# Reading an Interface: A Small Helical Binder on a DUF4254 Domain

The target is a DUF4254 domain-containing protein from Nitriliruptoria.

Target sequence: MIRRKVMPAALAPRWEVFVTQADRVQAARRVLLSCLPVGRVAPAPVSVGLDVLHDELAAVRDELPAWRGDEVEHHWSACAAAVAEALEAIPVAKRVAETSTELEELLGAVSDVVGPLGDAFHAAERHWLSLRRRP

Starting binder sequence: MSEGREFRNLKDRLEWEIERLLREARRLKGMLPGPGDPADRAIAETVEKYVRHWDSYVAPNFERTPDEELREVYGDLALFMHRFRRYLRAR

Predicted structure:
């Protein structure tokens, strides 16, 4: 019989909220990544992808408290900070997308939006999974 | 054969190269040492190899015939290559 770790019942509802939020963030990130220029062709402008991500992050920010708790407090705080920082970086990245002629400058601006965000949510996910126990 | 396996066309080879390069880039994530770290020289050489392969083969071939199914992965790799160039420049 294989014993798989499971999320303790007391944590399971908040874990599900986290998973939903992480999935929303990742989906919006994928939209933005699909907008990055490939040569001269860009089916959707980077600004459109940044707007999609902005709207999803604003919703996530408002719902972050739903998974907050002592068991995850460090990672909750890191995710909250990363979401706030990404929301602040988006107007800067939009300005770069509108004015820059250099791909590396645009990639740097997009990286400043999504890099810390991805790092924080991946670390939080690893921590959540570490709270699972053998029944 | 250079890889020991044949590919049917450029699209299949490019998909394989992109997926392989992404796996390698993810493995290096967070492992980039600072100047003066004993691992710096070896890791910098590996990073230079990945950036060169991206610049000389992967990106140009993708730009000629973009594959919409792979655009997200391409974008992810472009961000990794940017991070790698920053590391190389800062050494």
């Amino acid at each position: 019989m294989i014993r798989r770790k499971v999320m303790p019942a007391a944590l399971a509802p908040r874990w599900e909220v986290f998973v939903t939020q992480a999935d929303r963030v990742q989906a919006a990130r994928r939209v933005l990544l699909s907008c990055l220029p490939v040569g001269r062709v860009a089916p959707a402008p980077v600004s459109v992808g940044l707007d999609v991500l902005h709207d999803e992050l604003a919703a996530v920010r408002d719902e972050l408290p739903a998974w907050r708790g002592d068991e995850v407090e460090h990672h909750w705080s890191a995710c909250a900070a990363a979401v706030a920082e990404a929301l602040e970086a988006i107007p800067v990245a939009k300005r770069v997308a509108e004015t820059s002629t250099e791909l590396e400058e645009l990639l740097g601006a997009v990286s400043d939006v999504v890099g810390p965000l991805g790092d924080a949510f991946h670390a939080a996910e690893r921590h959540w999974l570490s709270l699972r126990r053998r029944p | 054969m250079s890889e020991g396996r044949e590919f049917r066309n450029l699209k299949d080879r490019l998909e394989w190269e992109i997926e392989r390069l992404l796996r390698e880039a993810r493995r290096l994530k967070g492992m980039l040492p600072g100047p003066g770290d004993p691992a710096d020289r070896a890791i910098a050489e590996t990073v230079e190899k990945y950036v060169r392969h991206w610049d000389s083969y992967v990106a140009p071939n993708f730009e000629r015939t973009p594959d919409e199914e792979l655009r997200e992965v391409y974008g992810d790799l472009a961000l990794f290559m940017h991070r790698f160039r920053r590391y190389l420049r800062a050494r």

The structures described here are computed models, and every change in binding is likewise a prediction, not a measurement.

## The binder loop facing V38 and G39

The first variant carries two mutations, E63R/E72K. Predicted binding to the target after E63R/E72K: strongly reduced. In the parent sequence, here the starting design, E63 lies in the loop before helix 3 and rests against the target's V38 and G39. E72, near the start of helix 3, forms a salt bridge with the target's R30. The model of the variant is too uncertain for its new contacts to be read. One plausible factor is charge, since K72 would set a positive side chain where a negative one had paired with an arginine. The two mutations cannot be separated here, and the parent sequence stays as it was.

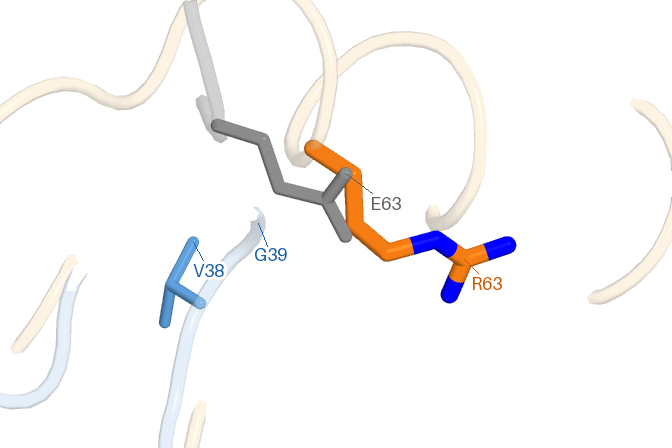
Close-up of E63R with the target's V38 and G39; the old side chain is gray, the new one orange and the target's residues blue. The close-ups each come from a single predicted structure, whose polar contacts are dashed; the text counts only contacts that most of the models share.

The next variant is Y50L, in helix 2 of the binder. It probably binds the target about as well as the parent sequence does. Y50 has no lasting contact with the target, and neither does L50. Exchanging an aromatic side chain for a smaller aliphatic one therefore leaves the modelled interface without an obvious reason to change. The mutation is not carried forward.

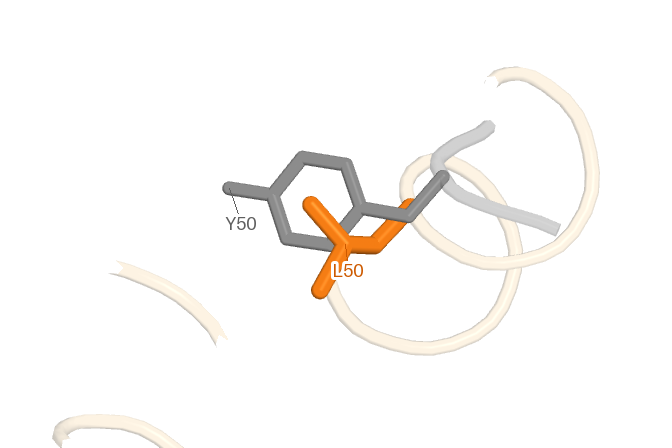
Close-up of Y50L in helix 2, with no target residue near enough to be drawn.

E63R is then made alone. In silico, E63R should lower affinity for the target by a large margin. This time the model can be read, and R63 still lies against V38 and G39, just as E63 did. The contact list therefore does not account for the loss. Charge may: the neighbouring target residue is R40, and an arginine on the binder brings a second positive charge into that area. The single mutation is enough for a large predicted loss, so the effect of E72K in the earlier pair remains unknown. E63 is retained.

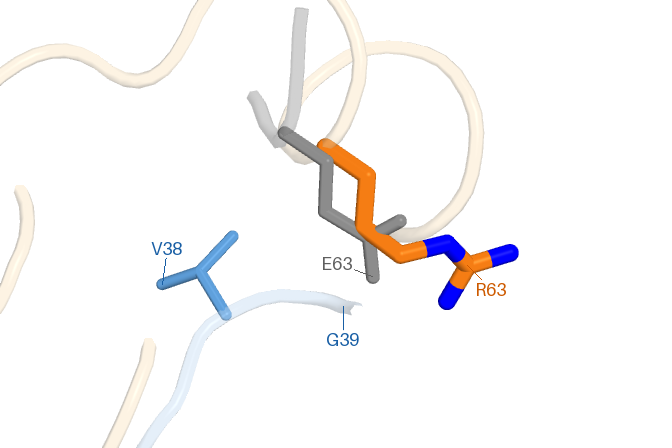
Close-up of E63R as a single mutation, with the target's V38 and G39.

## The end of helix 3 and the outer faces

Y87I changes a residue near the C-terminal end of helix 3. As I read the prediction, Y87I is a gain for binding. Nothing at the interface explains it directly, because neither Y87 nor I87 has a stable contact with the target. The benefit might come through the binder's own fold, but the contacts cannot show this. Y87I is carried forward, and the sequence containing it becomes the new parent.

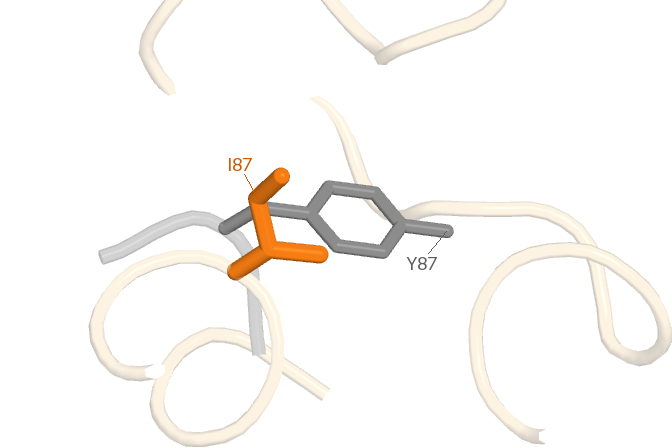
Close-up of Y87I in helix 3, with no target residue near enough to be drawn.

R85S lies two residues earlier in the same helix. The R85S variant showed essentially unchanged predicted binding to the target. R85 forms a salt bridge with the target's E104, and the short, uncharged S85 has no steady contact in its place. The binder also settles into a somewhat different position. K29 gives up its salt bridge with D119, while F62 and E63 leave V38. In exchange, R13 and L14 from helix 1 move against V38, and R71 touches A42. These new contacts may offset the lost charge pair. R85 is kept in the parent sequence.

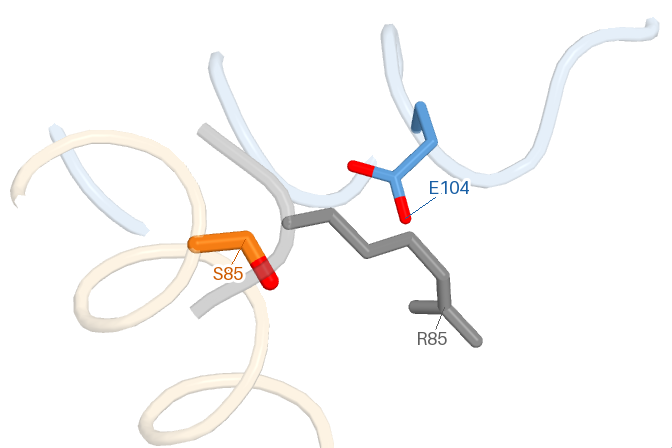
Close-up of R85S with the target's E104.

E15R/T65I pairs a mutation in helix 1 with one in the loop before helix 3. Predicted binding to the target after E15R/T65I: improved. Neither position contacts the target before or after the change. Elsewhere, the interface rearranges much as it does in the R85S model: R13 and L14 now pack against V38, and E72 reaches S34, while K29 loses D119 and F62 and E63 lose V38. Helix 1 thus takes over a hydrophobic patch that the loop had covered. Whether this shift causes the gain is uncertain, and the pair does not show which mutation matters. Both are carried forward together, giving a new parent sequence.

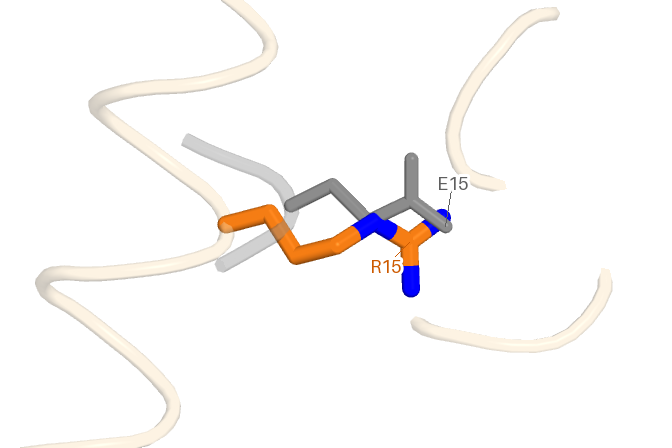
Close-up of E15R, with the old binder laid onto the new pose and no target residue near enough to be drawn.

## The middle of helix 3, against L33 to L36

G75Y replaces the smallest residue with a large aromatic one. The G75Y variant probably binds the target far worse. G75 only grazes the target's L33 and L36. Y75 makes many more contacts, lying against L33, L36, P37 and L107 and hydrogen-bonding to the backbone of P37. Yet the binder shifts, and R13 and L14 lose V38 while E72 loses S34. K29, F62 and P66 regain contacts with D119 and V38. A likely reading is that the bulky ring needs space that the close approach of helix 3 does not offer. G75 stays.

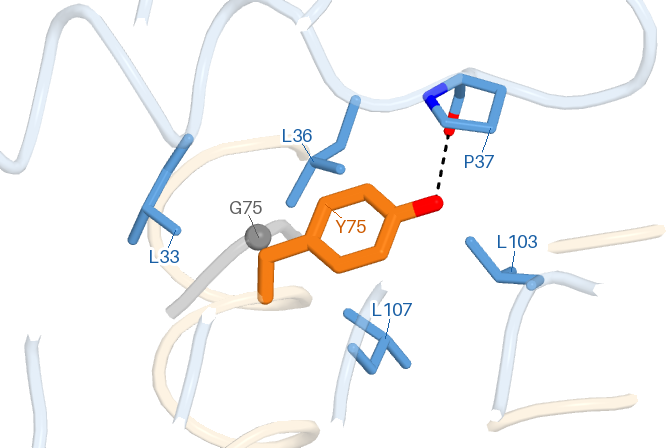
Close-up of G75Y with the target's L33, L36, P37, L103 and L107.

E68Q removes a negative charge at the beginning of helix 3 while nearly preserving the side chain's size. In silico, E68Q should lower affinity for the target. E68 makes only slight contact with S34, and Q68 makes none that lasts. The wider change is larger: R13 and L14 leave V38 and E72 leaves S34, while K29 pairs again with D119 and F62 and E63 return to V38. This resembles the arrangement seen before E15R/T65I. The lost charge may help tip the balance between the two arrangements, though the local contacts alone do not prove it. E68 is retained.

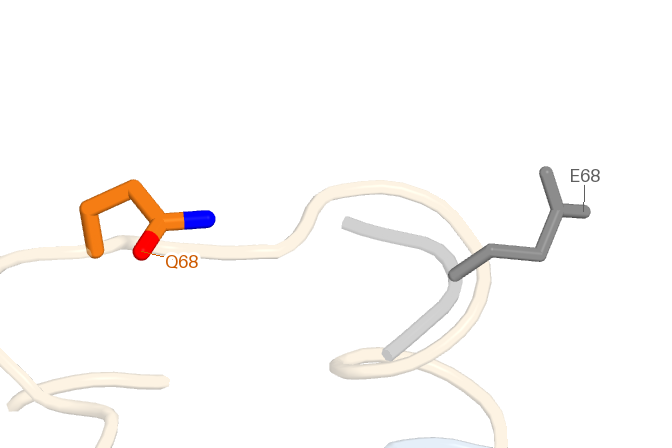
Close-up of E68Q, with the old binder laid onto the new pose and no target residue near enough to be drawn.

R71I tests a central residue of helix 3. As I read the prediction, R71I is a large loss for binding. The side chain of R71 hydrogen-bonds to the backbone of the target's S34 and L36 and lies against S34 and P43. I71 keeps only the contact with S34. The simplest inference is that isoleucine, whose side chain is purely hydrocarbon, cannot replace those hydrogen bonds. R71 remains in the parent sequence.

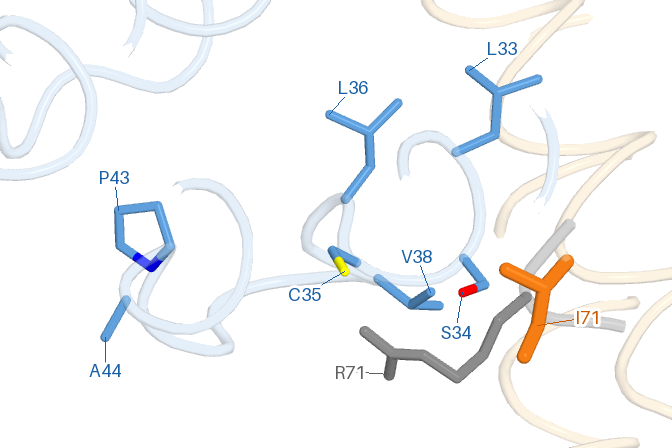
Close-up of R71I with the target's L33, S34, C35, L36, V38, P43 and A44.

E45R/D76E joins a charge reversal in helix 2 to a one-carbon extension in helix 3. The variant showed strongly reduced predicted binding to the target. Residue 45 has no steady target contact in either form. D76, however, forms a salt bridge with the target's R29 and packs against L33, whereas E76 loses the salt bridge and only brushes L33. Around them, R13 and L14 leave V38 and R83 loses its salt bridge with D119; K29 pairs with D119, E63 meets G39 and H82 touches E104. The longer glutamate may fit less well beside R29, despite having the same charge as aspartate. The pair alone does not assign the loss to either mutation, and neither is carried forward.

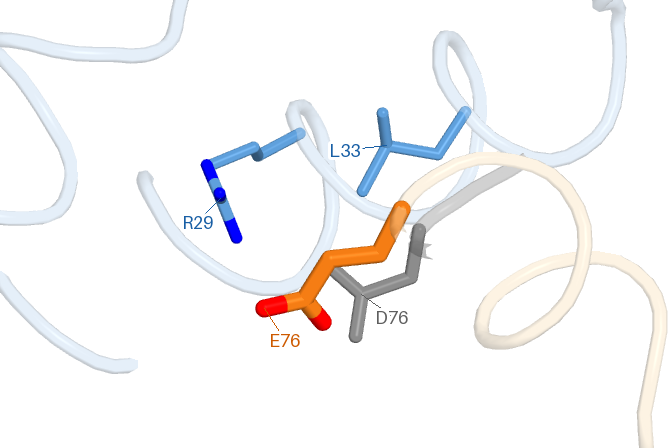
Close-up of D76E with the target's R29 and L33.

## The binder's N-terminus and helix 2

S2A/E45R combines a mutation in the N-terminal loop with the charge reversal in helix 2. The variant probably binds the target about equally well. Neither position has a lasting target contact, before or after mutation. The one recorded gain is a hydrogen bond between E68 and S34, which brings no clear predicted advantage. With both mutated residues away from the interface, a small effect is unsurprising. The parent sequence is unchanged.

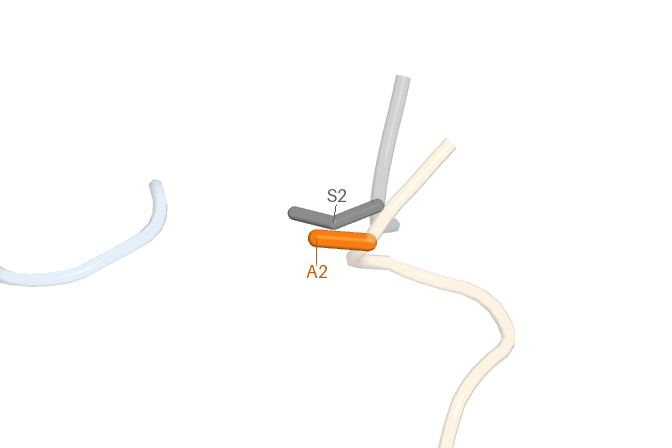
Close-up of S2A in the N-terminal loop, with no target residue near enough to be drawn.

R13L/R71S alters two arginines that both meet the target. In silico, R13L/R71S should lower affinity for the target severely. In the parent sequence, R13 in helix 1 packs on V38 and G39, while R71 holds the backbone of S34 and L36 and touches P43. The variant's model is not reliable enough to say what L13 and S71 do. Serine is much shorter than arginine and uncharged, so losing the reach of R71 is a plausible contributor. The share due to R13L cannot be told, and both arginines stay.

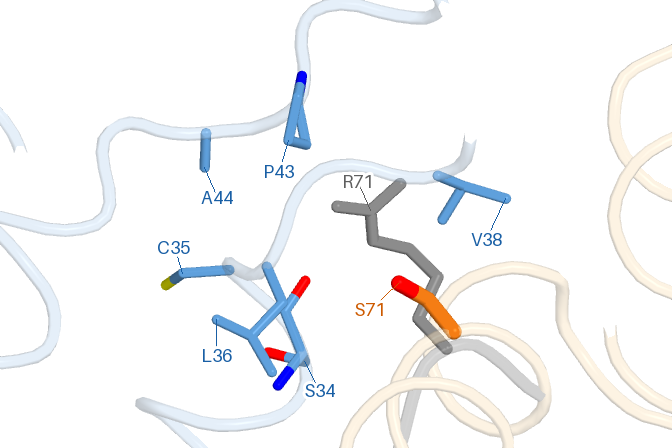
Close-up of R71S, with the variant laid onto the earlier design's pose and the target's S34, C35, L36, V38, P43 and A44.

E45R is next made alone. Predicted binding to the target after E45R: about the same. Neither E45 nor R45 has a steady contact with the target, which fits a surface position that tolerates either charge. This also sheds light on E45R/D76E. Since E45R has little predicted effect by itself, D76E probably accounts for most of that pair's loss, unless the two mutations influence each other. E45 remains in the parent sequence.

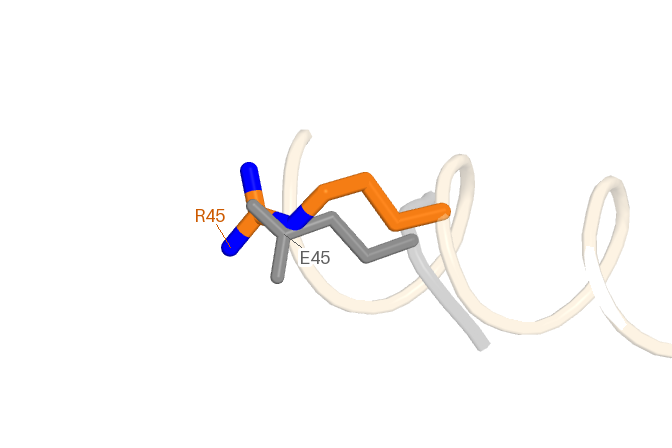
Close-up of E45R in helix 2, with no target residue near enough to be drawn.

## D76 and Y74 on the contact face

D76P returns to the aspartate that pairs with R29. As I read the prediction, D76P is a large loss for binding. P76 still packs against L33, but the salt bridge with R29 is gone. The binder's position shifts too: R71 loses its packing on S34, and E72 loses contact with R30 and S34. Proline has no charge to offer R29 and is poorly suited to the interior of a helix, so the damage may well extend beyond one side chain. D76 is retained.

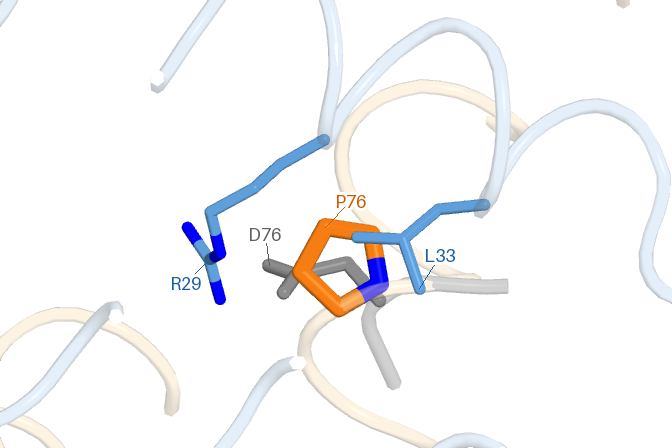
Close-up of D76P with the target's R29 and L33.

Y74K lies two residues earlier. The Y74K variant showed reduced predicted binding to the target. The aromatic ring of Y74 packs on V38, whereas K74 turns to a hydrogen bond with the backbone of P37. R71 gains a contact with V38, but this does not appear to compensate. The likely reason is that a charged, flexible lysine suits a hydrophobic valine less well than an aromatic ring does. Y74 stays.

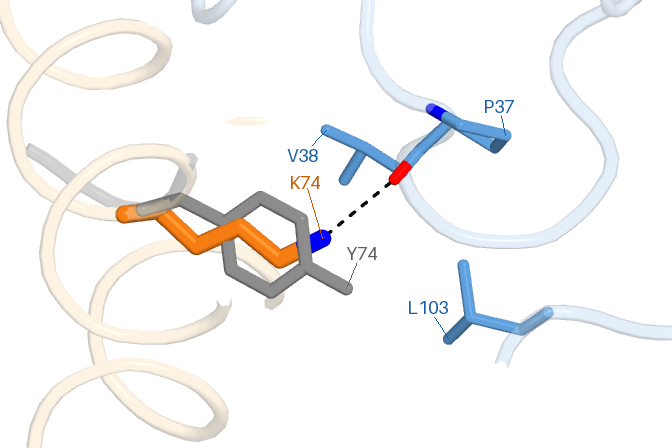
Close-up of Y74K with the target's P37, V38 and L103.

## The N-terminal loop and the R71 site

E3R/R71Q changes both an N-terminal contact and the central arginine. The variant probably binds the target worse. E3 makes a hydrogen bond to the target's R40 through its own backbone, and R3 has no steady contact. Q71 still packs on S34 and P43 but loses the hydrogen bonds to the backbone of S34 and L36. E72 also leaves S34. Glutamine is polar but shorter than arginine and uncharged, which may explain part of the loss. The contribution of E3R is not isolated, and neither mutation is carried forward.

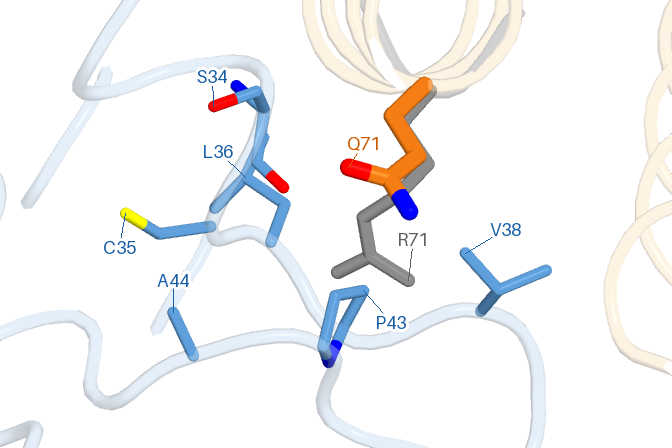
Close-up of R71Q from the E3R/R71Q variant, with the target's S34, C35, L36, V38, P43 and A44.

E3R/P66S keeps R71 and changes the loop instead. In silico, E3R/P66S should lower affinity for the target. The backbone hydrogen bond from residue 3 to R40 is again absent. P66, which touched V38 in the starting design, has no steady target contact in the present parent, and S66 has none either. Further away, E72 loses S34 and L79 loses L33. An arginine at position 3 places like charge near R40, a possible cause, but the pair leaves the matter open. E3 and P66 are retained.

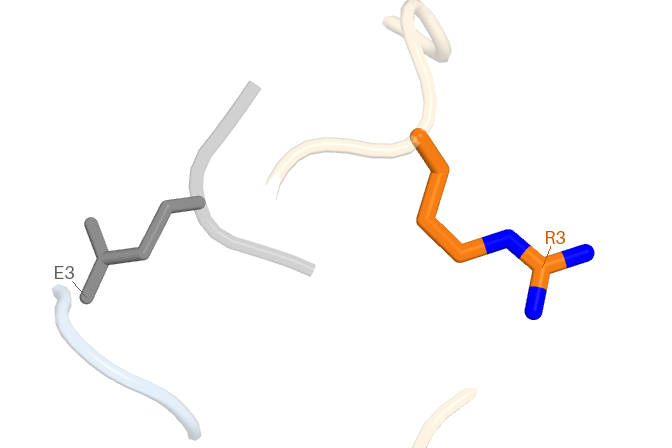
Close-up of E3R from the E3R/P66S variant, with the old binder laid onto the new pose and no target residue near enough to be drawn.

R71Q/H82A tests glutamine at position 71 once more, now with a shortened side chain at position 82. Predicted binding to the target after R71Q/H82A: roughly unchanged. Q71 keeps a hydrogen bond to the backbone of S34, though not to L36, and no longer meets P43. A82 gives up the hydrogen bond to E104 and the contact with G108 but still packs on L107. E72 now pairs with R30 and hydrogen-bonds to Q26, and R13 touches V41, while E72 loses S34 and D76 loses L33. The new polar contacts may balance those lost. With no predicted gain, the parent sequence remains in place.

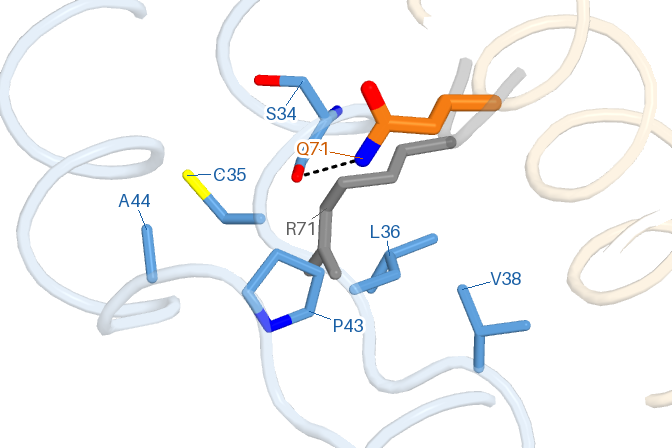
Close-up of R71Q from the R71Q/H82A variant, with the target's S34, C35, L36, V38, P43 and A44.

The best design overall is thus the parent sequence that carries Y87I, E15R and T65I. It is predicted to bind far better than the starting design, although none of its three mutated residues contacts the target directly.

Final binder sequence: MSEGREFRNLKDRLRWEIERLLREARRLKGMLPGPGDPADRAIAETVEKYVRHWDSYVAPNFERIPDEELREVYGDLALFMHRFRRILRAR

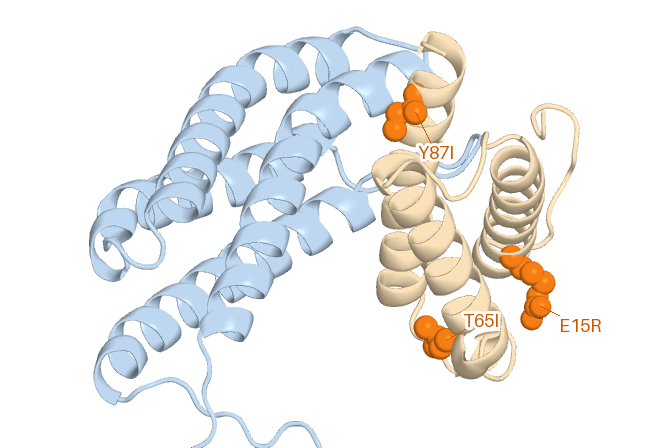
The whole final complex, with the target in pale blue, the binder in pale orange and the side chains that differ from the start as orange spheres.

## What this target wants from a binder

The predictions favor a binder that lays one helix closely along the target and matches its mixture of greasy and charged patches. Helix 3 carries most of the interface. At position 76 they favor aspartate, which pairs with R29 and packs on L33. Proline is strongly disfavored there, and glutamate appears to be as well, judging from a pair whose other mutation is nearly neutral alone.

Position 71 calls for a long, polar side chain that can reach the backbone of S34 and L36. Arginine does this best in the models, and isoleucine is strongly disfavored. Glutamine is less settled: it accompanies a loss beside E3R but no clear change beside H82A. Serine was seen only together with R13L, in a variant with a large predicted loss.

Near V38, an aromatic residue at position 74 is favored over lysine. Position 75 should stay small, since a tyrosine there gains contacts yet is predicted to bind much worse. L79 fits the hydrophobic surface formed by L33, L36, L107 and V110, though no variant tests it directly.

Charge deserves care. The target presents R29, R30 and R40 on one side and E104, D112 and D119 on another. Arginine at position 63 is strongly disfavored in the starting design, and glutamate at position 68 is preferred to glutamine. Arginine at position 3 appears only in weaker pairs, so caution there is reasonable but unproven. R83 and R86 complement D119 and D112, but neither was varied. Not every charge pair is essential: R85 can lose its link to E104 with little predicted effect in an earlier parent.

Finally, residues away from the target still matter. Y87I, and E15R with T65I, bring predicted gains that direct contacts cannot explain, while changes at positions 2, 45 and 50 make little difference. The predictions therefore favor protecting the contact face of helix 3 and looking for improvement in the residues that surround it.